# Fitting a minibinder to an acylphosphatase

The target is an acylphosphatase from Alphaproteobacteria, or possibly one domain of it. The site combines loops, strands and a helix, with aromatic side chains set among several arginines. The binder is a helical protein of 89 residues. Everything said here about structure and binding comes from computational prediction, not measurement.

Target sequence: MNARHLIIHGRVQGVFYREWTVRTAHSLGVAGWVRNLPDGTVEAHVEGEDAAVLQMIAAMHEGPSHARVERIEEREVAVEGYEGFGRR

Starting binder: SKEIEKKLKELKEILKEAAGISKSIPSALKKILDSDILEDLILIDKRIGKEELAKIIVKALKKLAEKGEEPTVEEIHDAIMNAYEEYKQ

Each mutant is made from, and compared with, the best design so far, called the template. The first template is the starting binder, which has no dependable predicted pose.

## Helix 5 and the tail

Do the swaps M81Y and E85S make the binder stick better in the prediction? Yes, far better. A defined pose appears, with the binder's Tyr81, in helix 5, lying against the target's Phe16, Glu19, Trp20 and Arg23. Nearby, Ser85 makes a backbone hydrogen bond to target Ser65. A tyrosine ring plausibly suits this aromatic patch, but the swaps arrive together and share the credit. This mutant becomes the template.

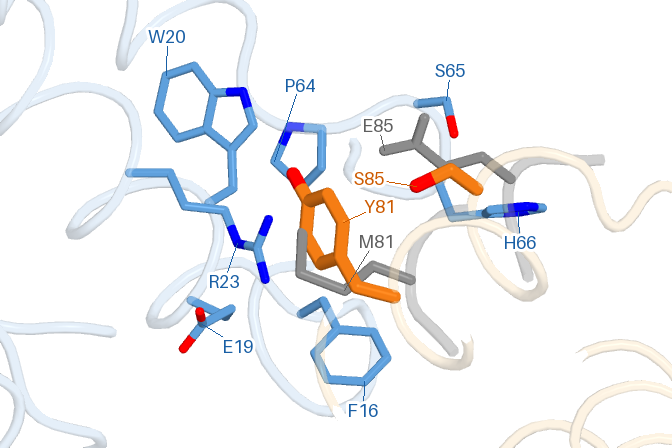
M81Y and E85S near target Phe16, Glu19, Trp20, Arg23 and Ser65, with old side chains gray, new ones orange and target residues blue. The close-ups each come from a single predicted structure, whose polar contacts are dashed; the text goes by what most predictions agree on, which may be fewer bonds.

Does predicted binding go up, go down or stay flat with D78K and Y87Q? It goes far down, and no reliable pose remains. In the template, Asp78 of helix 5 forms a salt bridge with target Arg23, and Tyr87 in the tail makes a backbone hydrogen bond to target His66. Lysine probably turns the salt bridge into repulsion, though either swap could be responsible.

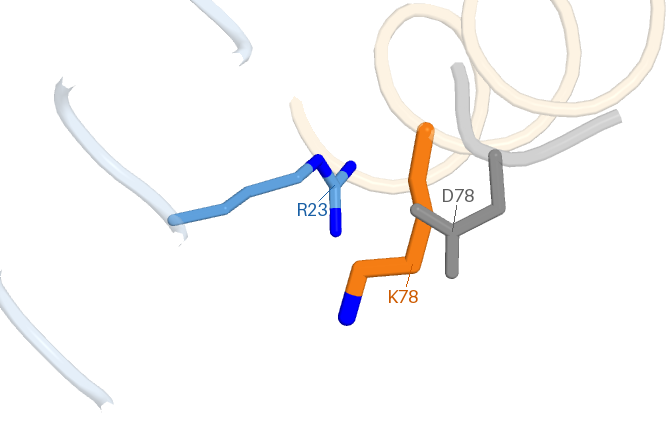
D78K beside target Arg23.

## Helix 3 and the supporting helices

With I4L and I44M, is the binder predicted to hold on as well as before? No, it holds less well. Binder position 4, in helix 1, has no lasting target contact with either side chain. In helix 3, Ile44 rests on the target's Gly14 and Phe16, which methionine only grazes. The pose shifts: the binder's Asp36 gains a salt bridge to target Arg18, while its Asp40 loses one to target Arg87.

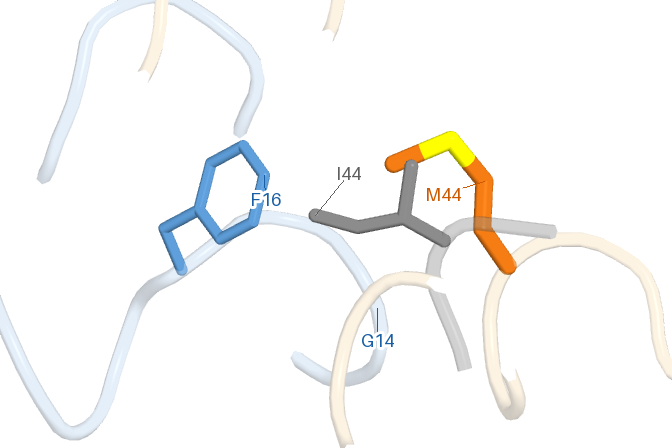
I44M beside target Gly14 and Phe16.

Does I44M alone hurt or help modelled binding? It hurts. Met44 keeps target Phe16 but leaves Gly14. The same salt bridges are traded, and the binder's Arg47 leaves target Arg11. On this template, compact, branched isoleucine may seat the helix better than flexible methionine.

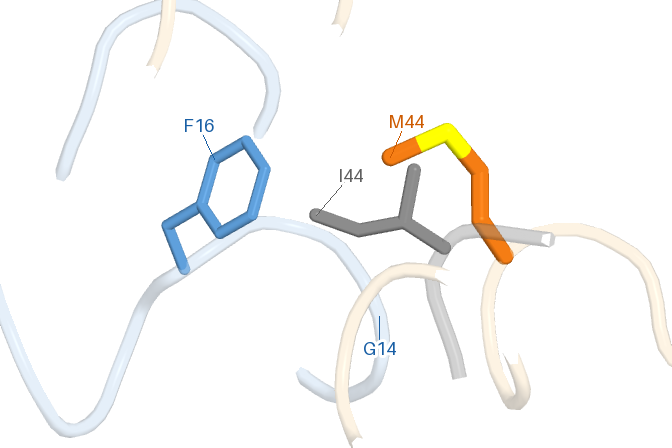
I44M alone, with target Gly14 and Phe16.

Does K7I compromise predicted recognition of the target? Yes, severely, and the pose becomes uncertain. The binder's Lys7, in helix 1, has no regular contact with the target, so contacts do not explain the loss.

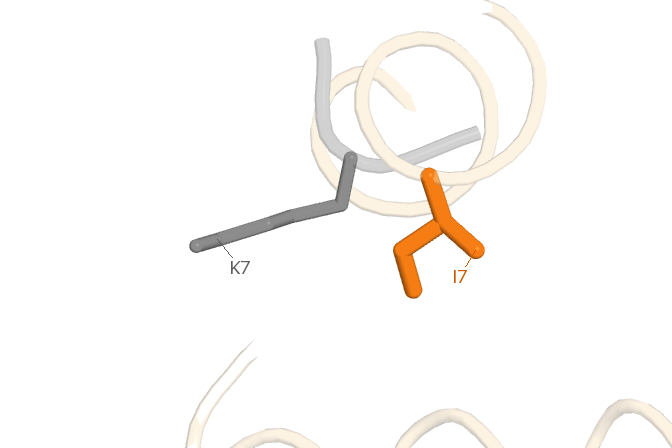
K7I laid onto the template's pose, with no target residue close enough to draw.

Would K31Q with I44M be expected to improve binding? No, it makes binding much worse. Binder position 31, in helix 2, stays off the interface. Met44 reaches both Gly14 and Phe16 of the target, yet the pose shifts and binder Asp40 again loses target Arg87. Keeping the local packing does not guarantee keeping the wider interface.

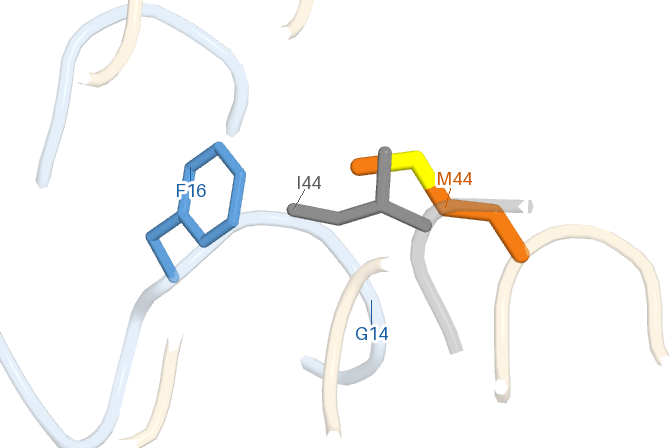
I44M in the double mutant, beside target Gly14 and Phe16.

## Facing the target's helix

Which way do H77R and Y81R move predicted binding? Sharply down, with no trustworthy pose. In the template's helix 5, His77 leans on target Glu19 and Tyr81 covers the aromatic patch. The swaps remove both rings and bring positive charge near target Arg23, and either effect could be costly.

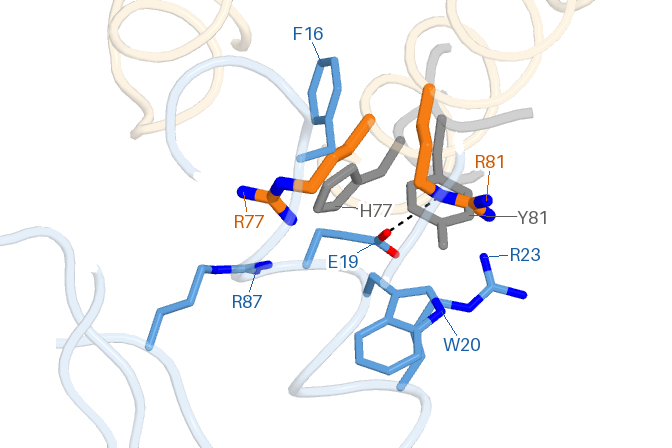
Y81R and H77R near target Phe16, Glu19, Trp20, Arg23 and Arg87.

Does the E74R mutant keep its modelled grip? No, it is far weaker and has no settled pose. The binder's Glu74, also in helix 5, makes no persistent target contact. Reversing its charge may be unfavorable near an arginine-rich site, but no contact demonstrates this.

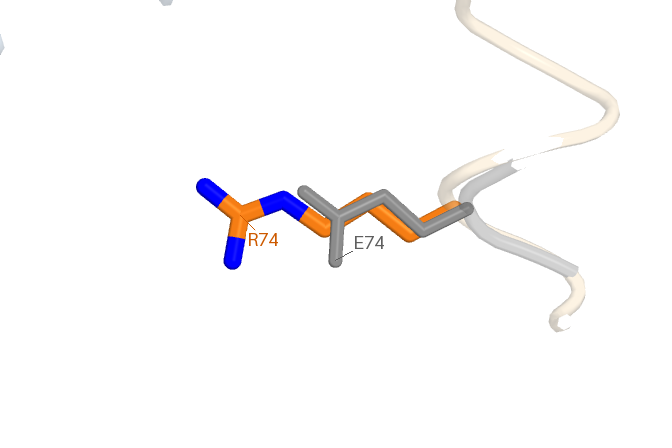
E74R laid onto the template's pose, with no target residue within drawing range.

Is H77N predicted to help or hurt? It helps. The binder's Asn77 gives up histidine's packing on target Glu19 and just brushes Arg23. Elsewhere, binder Asp36 gains a backbone hydrogen bond to target Arg87, while binder Tyr84 loses its hydrogen bond to the backbone of target Gly14. A smaller, neutral side chain may let the helices settle more comfortably. H77N joins the template.

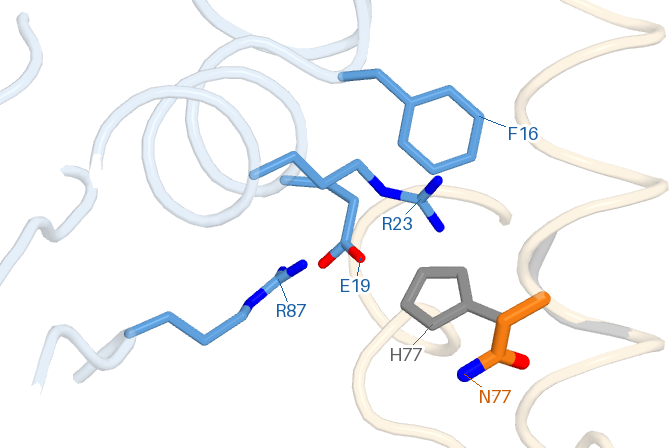
H77N near target Phe16, Glu19, Arg23 and Arg87.

## In and around helix 3

On this template, does I44M impair computed recognition? Yes, greatly. The binder's Ile44 sits on target Gly14 and Phe16, whereas the methionine mutant cannot be placed with confidence. The cost of this swap appears to depend on the rest of the binder.

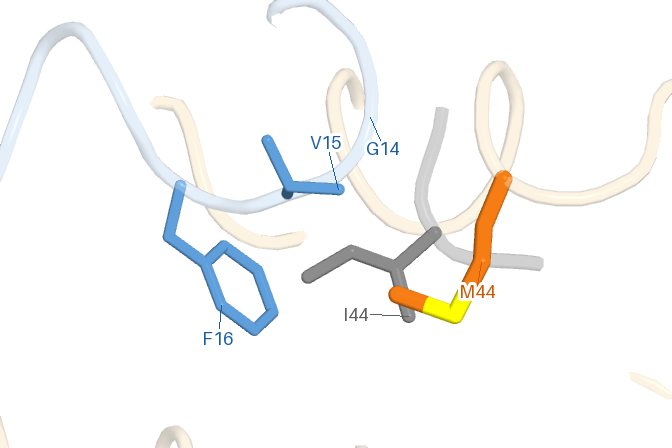
I44M beside target Gly14, Val15 and Phe16.

Do D40L and Y87F strengthen predicted binding? No, they weaken it greatly and leave no dependable pose. The binder's Asp40 packs against target Phe16 and bridges Arg18 and Arg87, a charge pairing that leucine cannot provide. The tail's Tyr87 has a backbone bond to target His66, which phenylalanine could in principle keep. The lost acid is the likelier cause, though it is not tested alone.

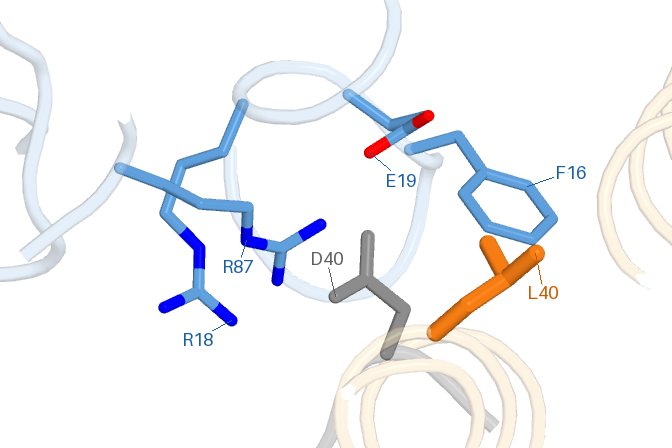
D40L laid onto the template's pose, near target Phe16, Arg18, Glu19 and Arg87.

With K7I and D45Y, is modelled binding up, down or flat? Up. Neither binder position 7 nor position 45, in helix 3, touches the target consistently, before or after. The only gain is binder Asp36 packing against target Arg87, so the effect is presumably indirect. K7I alone did badly on an earlier template, but that does not isolate D45Y here. Both swaps enter the template.

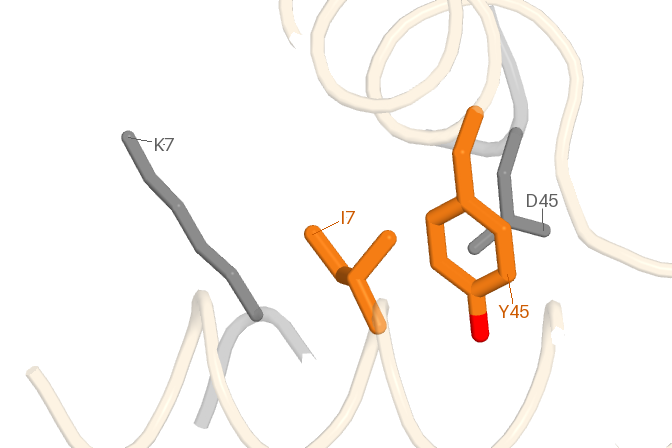
K7I and D45Y, with the old binder laid onto the new pose and no target residue near enough to draw.

Is the mutant with I25D and S35E expected to hold on as well as the template? No, far less well, and its pose is unresolved. Neither the binder's Ile25, in helix 2, nor its Ser35, in the loop before helix 3, has a stable target contact. Replacing a hydrophobic residue with a charge might disturb the fold, but that is conjecture.

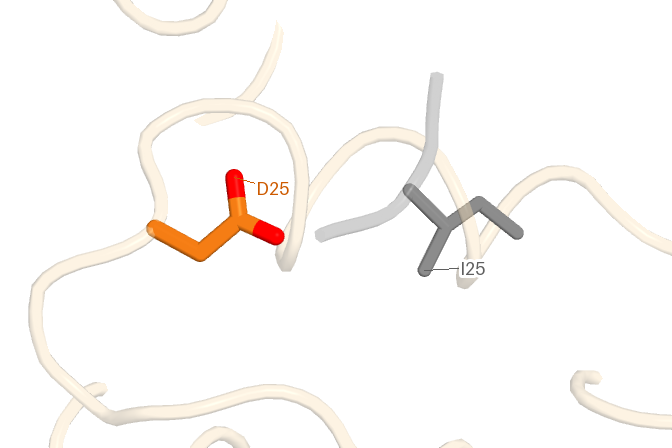
I25D laid onto the template's pose, with no target residue close enough to draw.

Does S35E by itself help or hurt in the prediction? It hurts badly. The binder's Glu35 stays off the interface, and the only contact lost is a like-charge approach between binder Asp40 and target Glu19. That does not account for the drop.

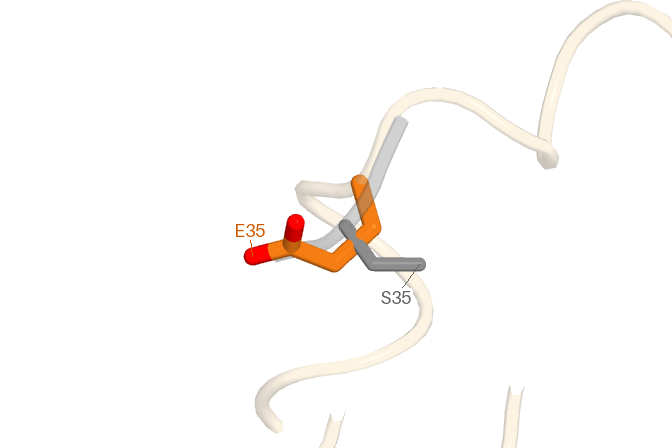
S35E, with no target residue near enough to draw.

Do S22D and I44M compromise modelled recognition? No, it is about unchanged. Binder position 22, in a loop, remains clear of the target. Met44 keeps target Phe16 but not Gly14. Binder Asp36 loses its packing on target Arg87, and binder Asp40 moves away from target Glu19. The template stays as it is.

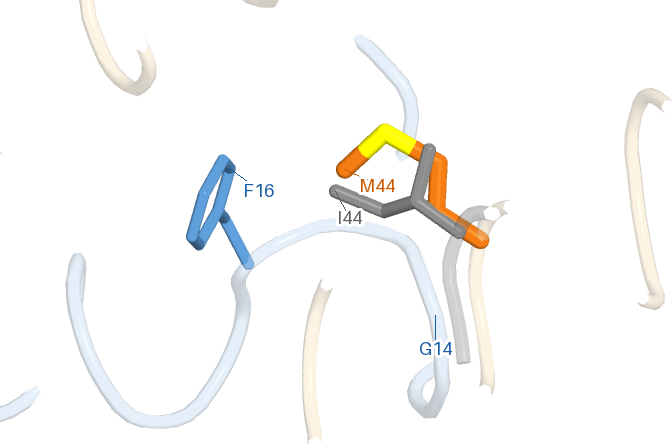
I44M in the mutant also carrying S22D, beside target Gly14 and Phe16.

Does I44M alone improve predicted binding on this template? No, binding stays roughly where it was. Again Met44 rests only on target Phe16, and binder Asp40 draws away from target Glu19. This background seems to tolerate methionine without gaining from it, so Ile44 stays.

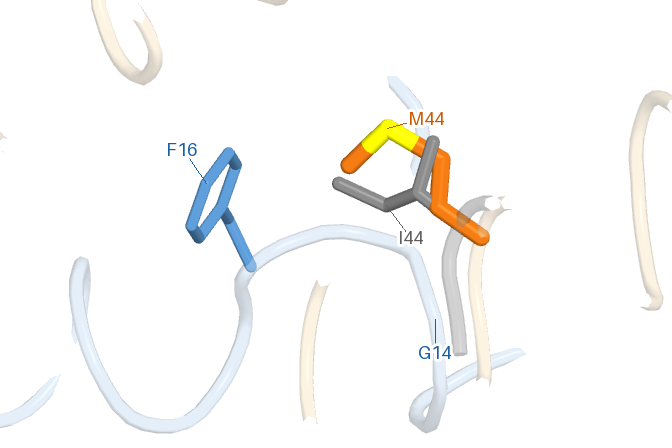
I44M as a single swap, beside target Gly14 and Phe16.

Does L43H send computed binding up or down, or leave it flat? Far down. The binder's Leu43, in helix 3, lightly touches target Gly14, Arg18 and Asn36, whereas histidine packs on Gly14. Binder Glu39 gains a hydrogen bond to target Asn36, and binder Asp40 one to the backbone of target Phe16. However, binder Ile44 and Arg47 both lose their packing on Gly14. The ring may crowd its neighbors off the loop, outweighing the new bonds.

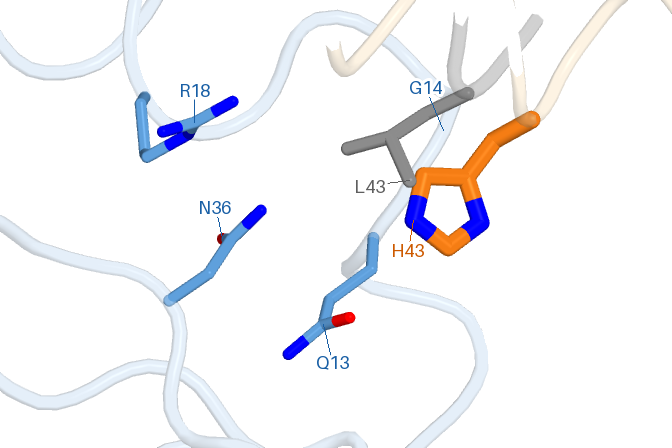
L43H beside target Gln13, Gly14, Arg18 and Asn36.

## The whole interface

The best design carries K7I, D45Y, H77N, M81Y and E85S. It has a confidently modelled interface and is predicted to bind far better than the starting binder.

Final binder: SKEIEKILKELKEILKEAAGISKSIPSALKKILDSDILEDLILIYKRIGKEELAKIIVKALKKLAEKGEEPTVEEINDAIYNAYSEYKQ

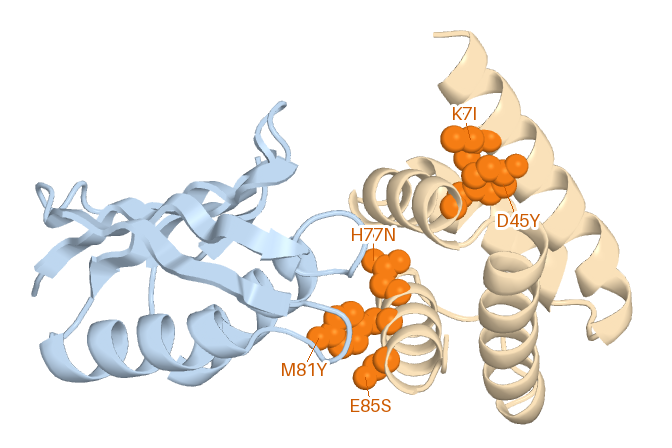
The final complex, with the target pale blue, the binder pale orange and the side chains that differ from the start as orange spheres.

The predictions favor a binder that surrounds the target's Phe16 with nonpolar surface, supplied here by Ile37, Ile44, Tyr81 and Tyr84. Binder position 81 appears to suit an aromatic ring that also reaches target Trp20, while at 44 isoleucine is more dependable than methionine. Around this patch, the models favor acids facing the target's arginines: Glu39 with Arg18, Asp40 with Arg18 and Arg87, and Asp78 with Arg23.

At the edges, binder Arg47 hydrogen-bonds to the backbone of target Gly14, and binder Asp36 makes a backbone bond to target Arg87. Binder Tyr84, Ser85 and Tyr87 hold the target's Ser65–His66 loop through further backbone bonds. Small, neutral asparagine is preferred at binder position 77.

The predictions argue against adding positive charge along helix 5, removing the bridging acids, or placing histidine at 43 or glutamate at 35. Swaps away from the interface also need checking on each new template, since their predicted effects can be large.